Fitting an antibody to a charged and aromatic protein surface

A surface that mixes charged and nonpolar side chains poses a double problem: a binder must cover the oily patches while finding partners for the polar groups it removes from water. The DUF6455 domain-containing protein of Yoonia sediminilitoris presents such a site, formed largely by helices, and the binder here is an antibody Fv. All structures and binding changes described are computed predictions, not measurements.

Target: MKPMGEPRKHYWQVLKMANATGTPLQAAFEDGDLGSADFADLITKCQRCPQPEKCSVILDRVRKLPDTPDFCPNRETYARLRRQA

Starting antibody: VH: DVQLQESGPSLVKPSQTLSLTCSVTGDSITSNYWSWIRKFPGNRLEYMGYVDSKGNPHYNPSLKSRISITRDTSKNQYYLDLNSVTTEDTATYYCANDGLEYWGQGTLVTVSA VL: DIVLTQSPATLSVTPGNSVSLSCRASQSGSILLHWYQQKSHESPRLLIKYRSLLESGIPSRFSGSGSGTDFTLSINSVETEDFGMYFCQQMLEYTSTFGGGTKLEIK

Predicted structure:
């Protein structure tokens, strides 16, 4: 049980999804609310996304989303980071 | 274990095309992104570009008019072609996976008349 | 668009002493900042990902830190096998960029 996506794709999907949902990923990283190992976990979870092509299509079409799509394995983490900001 | 090995000529004349092959073992060429990097005399590294898991290339803009990165999935190899070389293209050339975790041993290519 | 400036260009150190190598980015906020070591006649070796995550198999005397535009690779109690070049690297969406490198040499 090890579905793997392309590494660079998932780095940028995480960053793009955070930006689109107003998740302050960079600030959280600078403030210590998100460590380097926590960021690595975001990438690993994104590599296991059940809908990576749907994610890509959404992120190519919109600059803003009202919330993280339900299928995103990082949805709870993004929500937590928004609350903590 | 993933292993990468560069091969190709060590000497290329100015204005010719520099052509290198990277042979990949321990992983399928279609399951990752694969990069070319070079190190100039004086120890400066330059990221040249990559080919993605679908075979689409992406190039450093400084090289875009001269570079081609392609692959052959049946041989599990990918390739660098750099056109119209000058002595400024003398460098050690490396292949690597996208995360730059696994590197080939490097091959020195000298561009000289 | 991102330029990584490493300093110093050369750092001479006696084994056993500790050092810090600097990498400064022209733009702030890089999470995808990594560090590499390259010894003479060897390929680059990944040391640290995402500023401070140590790669498996890398000695714990290596550490990464920094914030904003200023990043540091620290080596606590330098050993003789640590001499060589050190590069910072920023991954970008369709390319990457490297700093100019710091040469760590025996004093």
């Amino acid at each position: 049980m090890k579905p793997m996506g392309e590494p660079r794709k998932h780095y940028w999907q995480v960053l793009k999804m955070a930006n689109a949902t107003g998740t302050p990923l960079q600030a959280a990283f600078e403030d210590g609310d998100l460590g380097s190992a926590d960021f690595a976990d975001l990438i690993t979870k994104c590599q296991r996304c059940p809908q990576p092509e749907k994610c890509s299509v959404i992120l190519d079409r919109v600059r803003k989303l009202p919330d993280t799509p339900d299928f995103c394995p990082n949805r709870e983490t993004y929500a937590r980071l928004r609350r903590q900001a | 274990d993933v292993q990468l090995q560069e091969s190709g000529p060590s000497l290329v004349k100015p204005s010719q095309t520099l052509s290198l092959t990277c042979s990949v073992t321990g992983d399928s060429i279609t399951s990752n992104y694969w990069s070319w990097i070079r190190k100039f005399p004086g120890n400066r590294l330059e990221y040249m570009g990559y080919v993605d898991s679908k075979g689409n290339p992406h190039y450093n803009p400084s090289l875009k008019s001269r570079i081609s990165i392609t692959r052959d999935t049946s041989k599990n190899q990918y390739y660098l072609d750099l056109n119209s070389v000058t002595t400024e293209d003398t460098a050690t050339y490396y292949c690597a996976n996208d995360g730059l975790e696994y590197w080939g041993q490097g091959t020195l290519v000298t561009v000289s008349a | 668009d991102i330029v990584l400036t490493q300093s110093p260009a050369t750092l001479s150190v006696t084994p056993g002493n500790s050092v810090s190598l600097s990498c400064r980015a022209s733009q702030s906020g890089s999470i995808l900042l990594h560090w590499y070591q390259q010894k003479s006649h060897e390929s680059p070796r990944l040391l640290i990902k995402y500023r401070s995550l140590l790669e498996s198999g890398i000695p714990s005397r290596f550490s990464g830190s920094g914030s904003g535009t200023d990043f540091t690779l620290s080596i606590n109690s330098v050993e003789t096998e640590d001499f060589g070049m050190y590069f910072c690297q920023q991954m970008l969406e369709y390319t990457s960029t490297f700093g100019g490198g710091t040469k760590l040499e025996i004093k």

Antibody residues carry H: for the heavy chain or L: for the light chain and are numbered sequentially along each; target residues have no prefix. Each variant is compared with the parent sequence, the best design so far, which changes only when an edit is kept.

The edit L:p.Tyr50Glu replaces a CDR-L2 tyrosine that rests against Tyr11, Phe39 and Ala40 and hydrogen-bonds through its backbone to Ser36. Against the parent sequence, predicted binding is far weaker. No reliable pose emerges, so the new contacts are unknown, but a carboxylate is probably a poor substitute for a ring on this nonpolar patch.

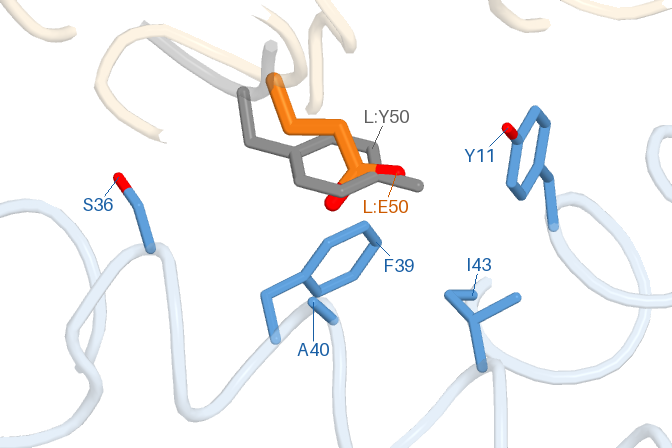
L:p.Tyr50Glu is laid onto the parent's pose near Tyr11, Phe39 and Ala40, with the old side chain gray, the new one orange and target residues blue. In every panel, a dashed line is a polar contact in that particular model; only those that persist from model to model count as bonds in the text.

In CDR-L3, L:p.Leu92Gly removes the side chain of a leucine whose backbone hydrogen-bonds to Arg8. Predicted binding improves, and the edit is kept. The glycine backbone bonds to both Arg8 and Trp12, and H:Asp98 gains contact with Pro7. Shedding the leucine's bulk may let the loop settle against the helix.

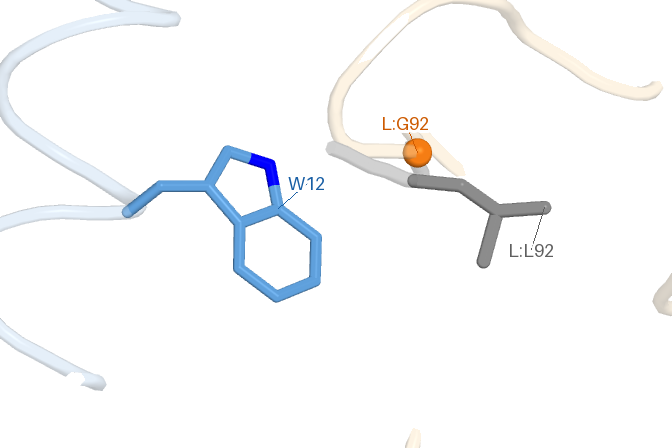
L:p.Leu92Gly is shown beside target Trp12.

In CDR-H1, H:p.Tyr33Asp replaces a ring lying against Glu6, Arg8 and Lys9. Computationally, this variant binds comparably to the parent sequence, which stays in place. The aspartate gives up that packing and sits near the like charge of Glu6, suggesting that the ring contributes little overall.

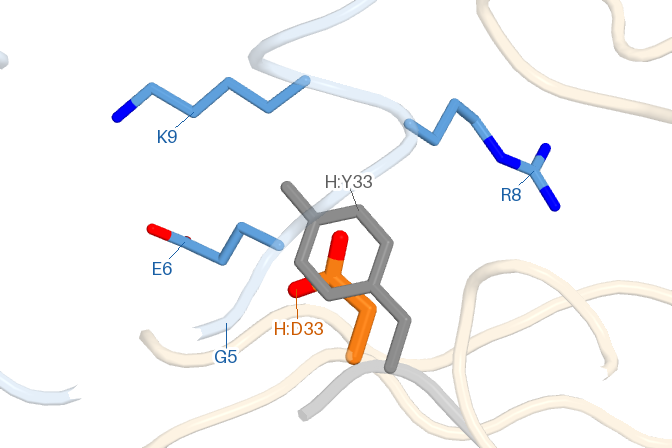
H:p.Tyr33Asp is shown with target Glu6, Arg8 and Lys9.

The edit L:p.Leu53Gln puts an amide in place of a CDR-L2 leucine touching Ser36 and Ala37. With it introduced, predicted affinity falls. Glutamine still touches Ala37 and hydrogen-bonds to its backbone, but leaves Ser36. The new bond may not repay the cost of stripping water from the amide.

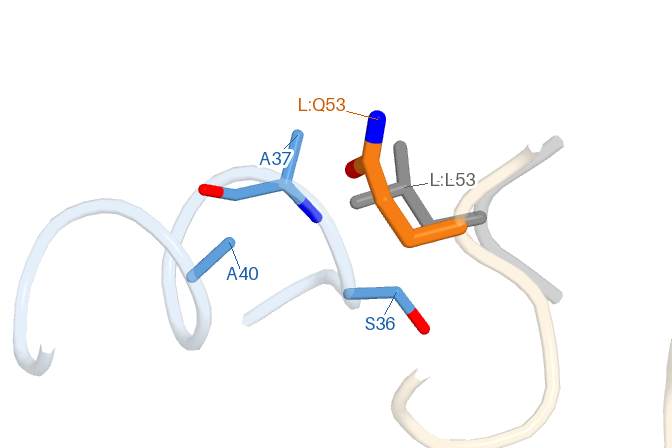
L:p.Leu53Gln is shown with target Ser36, Ala37 and Ala40.

In CDR-H3, H:p.Asp98Glu lengthens an acid that touches Pro7 and holds Arg8 by packing, a salt bridge and a hydrogen bond to its backbone. Relative to the parent sequence, modelled binding is weaker. Glutamate keeps all these interactions, although H:Asn32 loses contact with Gly5. The local contacts do not explain the result; the longer chain may fit with some strain.

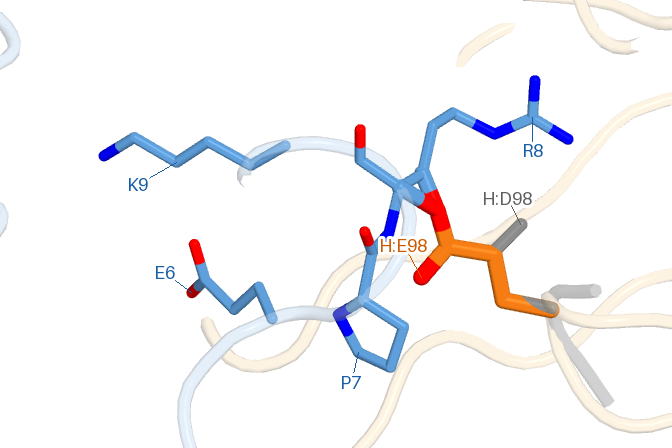
H:p.Asp98Glu is shown with target Glu6, Pro7, Arg8 and Lys9.

The edit L:p.Glu93Tyr replaces a CDR-L3 glutamate that lies against Trp12 and forms a salt bridge with Lys16. Binding is predicted to worsen. Tyrosine still meets Trp12, hydrogen-bonds to Lys16 and bonds through its backbone to Arg8, while L:Gly92 loses its bond to Trp12. A neutral hydrogen bond seems an inadequate replacement for the charge pair.

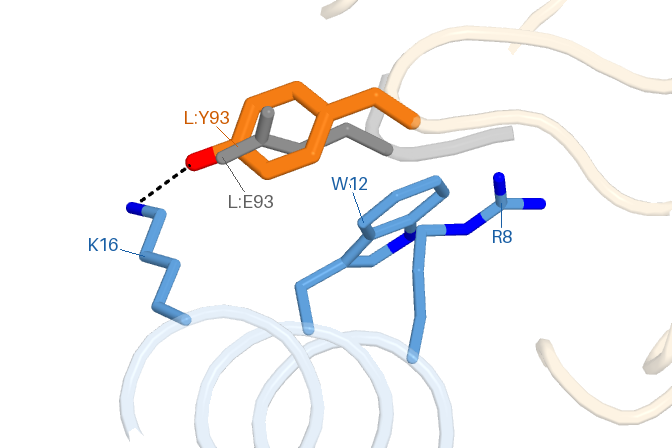
L:p.Glu93Tyr is shown with target Arg8, Trp12 and Lys16.

Next door, L:p.Gly92Asp adds a short acidic side chain where the backbone bonds to Arg8 and Trp12. The variant is computed to bind about as well as the parent sequence, and glycine stays. Aspartate retains only the bond to Arg8. The earlier gain here therefore probably owes more to removing leucine than to the Trp12 bond or to anything unique to glycine.

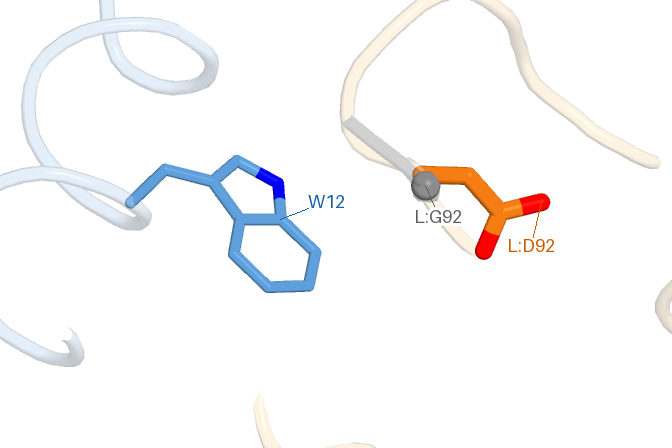
L:p.Gly92Asp is shown beside target Trp12.

In CDR-L1, L:p.Leu32Ile moves the branch point of a side chain touching Tyr11 and Phe39. With this edit, predicted affinity rises, and isoleucine is carried forward. It touches only Tyr11. Across the interface, H:Asp27 reaches Pro3, and H:Asn97 and H:Tyr102 reach Met4, while H:Asp98 loses its Pro7 contact and its bond to the Arg8 backbone. The benefit may come from a shift in how the whole antibody sits.

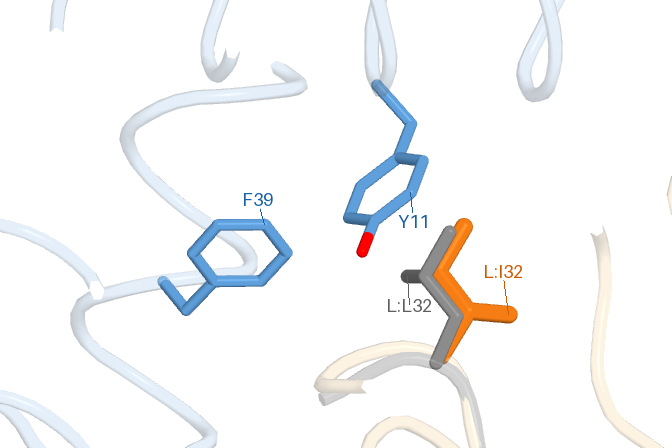
L:p.Leu32Ile is shown with target Tyr11 and Phe39.

The edit L:p.Met91Trp puts a rigid indole in place of a flexible CDR-L3 methionine touching Arg8. Compared with the parent sequence, expected binding is weaker. Tryptophan spans Pro7, Arg8 and Tyr11, and L:Tyr50 reaches Ile43, but Arg8 loses its contact with H:Tyr33 and its bond to L:Gly92, and H:Asp27 leaves Pro3. In this setting the ring may displace its neighbours.

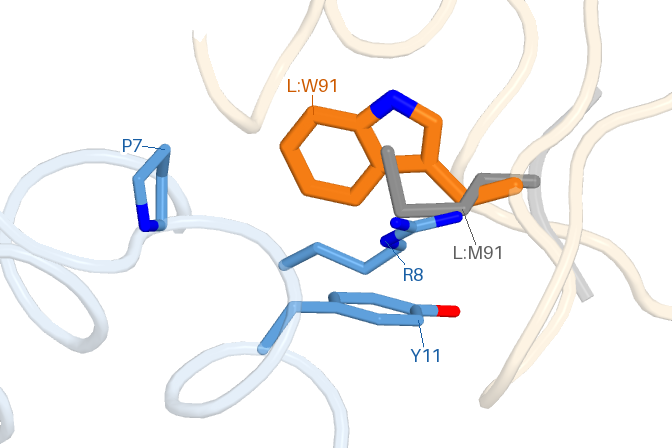
L:p.Met91Trp is shown with target Pro7, Arg8 and Tyr11.

The edit L:p.Glu93Arg reverses the charge of the residue that pairs with Lys16, touches Trp12 and now also bonds through its backbone to Arg8. Modelled binding worsens. Arginine keeps the Trp12 contact but brings positive charge close to Lys16, making repulsion a likely cause. A salt bridge between H:Lys54 and Glu53 also disappears.

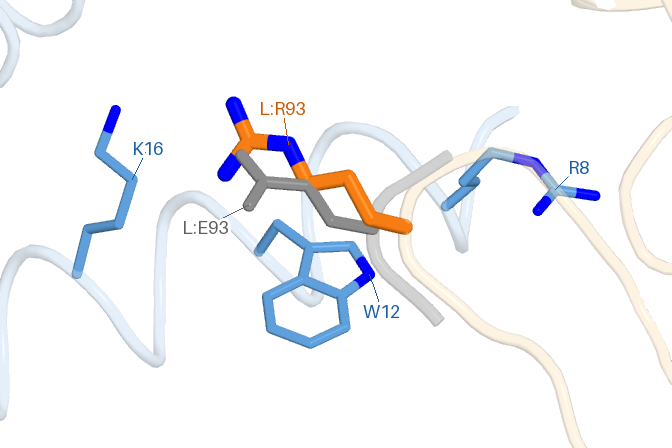
L:p.Glu93Arg is shown with target Arg8, Trp12 and Lys16.

In CDR-L2, L:p.Ser52Asn enlarges a residue that hydrogen-bonds to Ser36. Computationally, the variant binds less favorably than the parent sequence. Asparagine also bonds to Ser36, and the only contact lost is between H:Asp27 and Pro3, so the contacts offer no clear explanation.

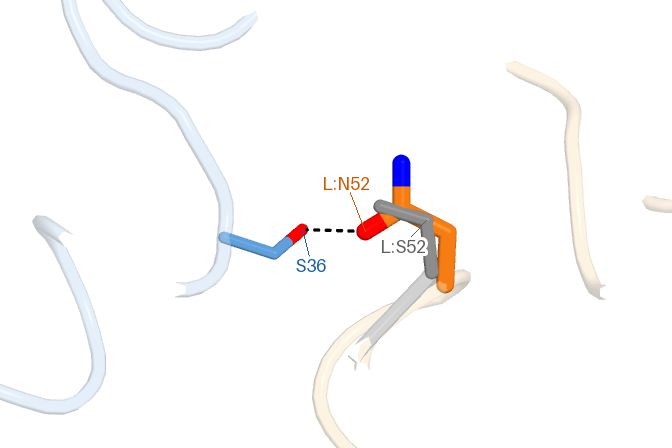
L:p.Ser52Asn is shown beside target Ser36.

The edit L:p.Glu93Thr substitutes a short neutral residue for the glutamate that meets Arg8, Trp12 and Lys16. With threonine in place, computed affinity falls. The Arg8 and Trp12 contacts survive, but the Lys16 salt bridge goes, as does that between H:Lys54 and Glu53. Tyrosine, arginine and threonine all forfeit the charge pair with Lys16, which points to it as the glutamate's main contribution.

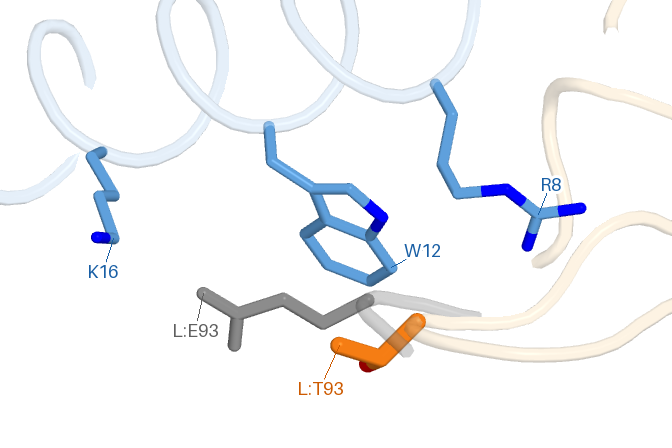
L:p.Glu93Thr is shown with target Arg8, Trp12 and Lys16.

The edit H:p.Tyr33Arg places a positive charge where the CDR-H1 ring meets Glu6, Arg8 and Lys9. Set against the parent sequence, predicted binding is equivalent, and tyrosine stays. Arginine touches Lys9 and lies near the like charge of Arg8, while H:Asp98 gains contact with Glu6 and bonds to the backbones of Arg8 and Lys9. Tolerance of either charge suggests a position with access to water.

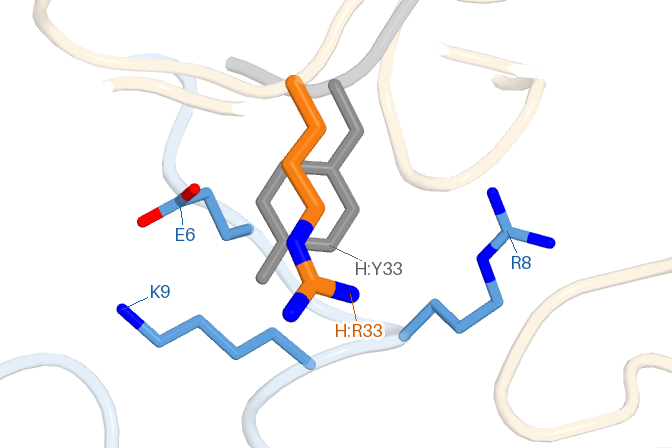
H:p.Tyr33Arg is shown with target Glu6, Arg8 and Lys9.

In CDR-L1, L:p.Ile32Ala trims the side chain touching Tyr11 to a methyl group. Binding is predicted to improve, and alanine is kept. It still touches Tyr11 and now hydrogen-bonds to it through the antibody backbone. H:Asp98 regains its bond to the Arg8 backbone, while the heavy-chain contacts with Pro3 and Met4 vanish and so appear dispensable. Both gains at this position may reflect less bulk projecting toward the target.

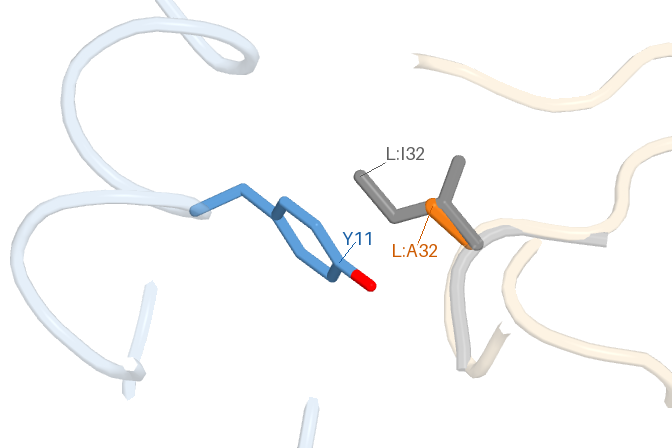
L:p.Ile32Ala is shown beside target Tyr11.

The edit L:p.Met91Trp is now made alongside L:Ala32, where the methionine touches Arg8 and Tyr11. In the computation, this variant binds comparably to the parent sequence, and methionine stays. Tryptophan again covers Pro7, Arg8 and Tyr11, and a backbone bond to Arg8 is gained at L:Glu93 as one is lost at L:Thr95. The two tryptophan variants differ only at light-chain position 32, so alanine there may leave room to accommodate the ring.

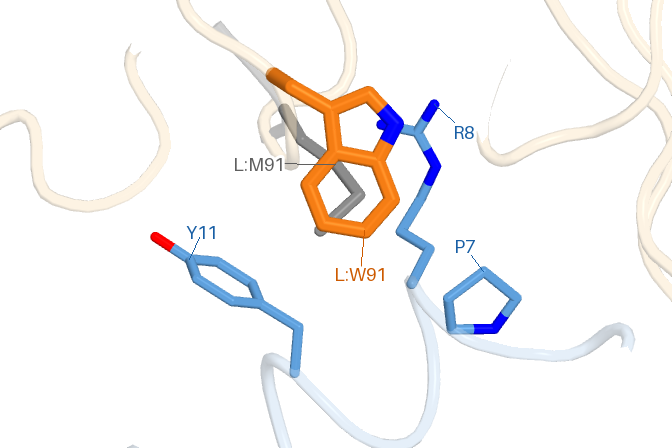
L:p.Met91Trp is shown with target Pro7, Arg8 and Tyr11.

The edit L:p.Tyr50Ser removes the ring now seated against Tyr11, Phe39, Ala40 and Ile43. With serine introduced, predicted affinity falls sharply. Only its backbone bond to Ser36 remains, and L:Gly29 and L:Leu53 lose hold of Gln26 and Ala37, respectively. Since neutral serine and charged glutamate both carry a large penalty, the missing ring is the likely common cause.

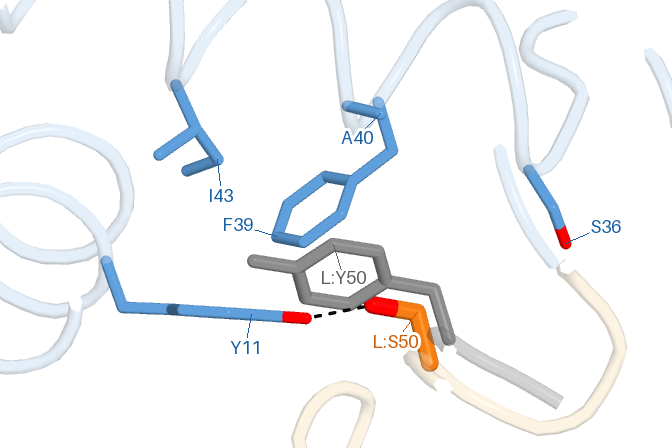
L:p.Tyr50Ser is shown with target Tyr11, Ser36, Phe39, Ala40 and Ile43.

In CDR-L1, L:p.Ile31Met lengthens a nonpolar side chain lying against Gln26, Phe29 and Phe39. Predicted binding holds, and isoleucine stays. Methionine keeps these contacts and reaches Leu15, while H:Asp98 loses its bond to the Arg8 backbone. Either hydrophobic shape seems to serve this patch.

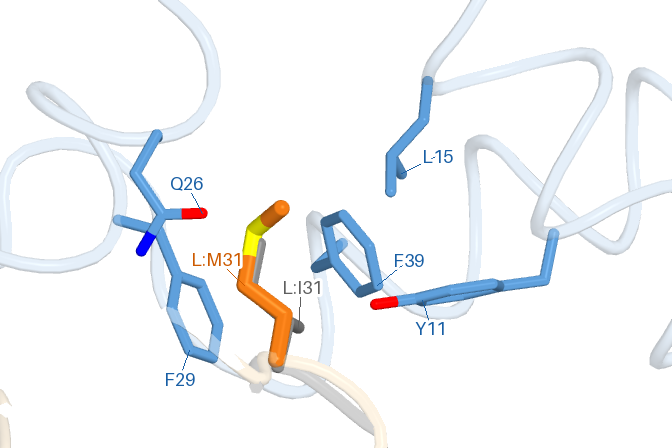
L:p.Ile31Met is shown with target Leu15, Gln26, Phe29 and Phe39.

The best design overall carries L:p.Leu92Gly and L:p.Leu32Ala, the latter reached by way of isoleucine. It is predicted to bind far better than the starting antibody, and its interface is modelled with confidence.

Final antibody: VH: DVQLQESGPSLVKPSQTLSLTCSVTGDSITSNYWSWIRKFPGNRLEYMGYVDSKGNPHYNPSLKSRISITRDTSKNQYYLDLNSVTTEDTATYYCANDGLEYWGQGTLVTVSA VL: DIVLTQSPATLSVTPGNSVSLSCRASQSGSIALHWYQQKSHESPRLLIKYRSLLESGIPSRFSGSGSGTDFTLSINSVETEDFGMYFCQQMGEYTSTFGGGTKLEIK

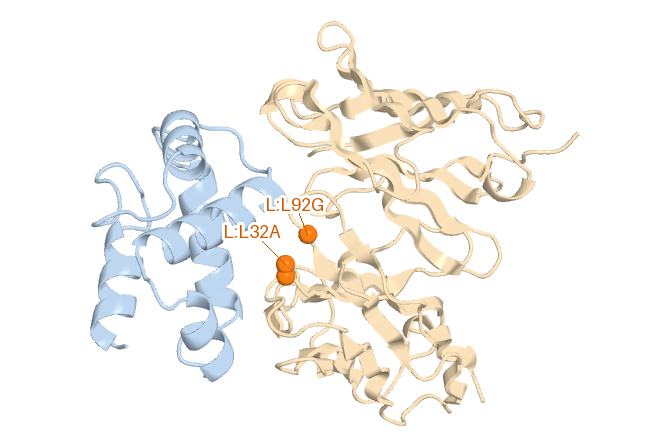
The whole final complex is shown with the target pale blue, the antibody pale orange and the side chains that differ from the start as orange spheres.

For this target, the predictions favor an aromatic anchor flanked by matched charges. L:Tyr50 covers the patch formed by Tyr11, Phe39, Ala40 and Ile43, L:Glu93 pairs with Lys16, and H:Asp98 engages Arg8, with aspartate preferred to the longer glutamate. Beside Ser36 and Ala37, they favor the small L:Ser52 and the nonpolar L:Leu53 over the amides tried. Where the light-chain loops approach Arg8, Tyr11 and Trp12, they favor little bulk: alanine at position 32, and glycine or aspartate at 92.

There is predicted latitude at H:Tyr33, which tolerates either charge, and at L:Ile31, which accepts methionine, whereas tryptophan in place of L:Met91 is neutral at best. The changes to avoid are removing the ring of L:Tyr50, neutralizing or reversing the charge facing Lys16, and restoring leucine at light-chain positions 32 and 92.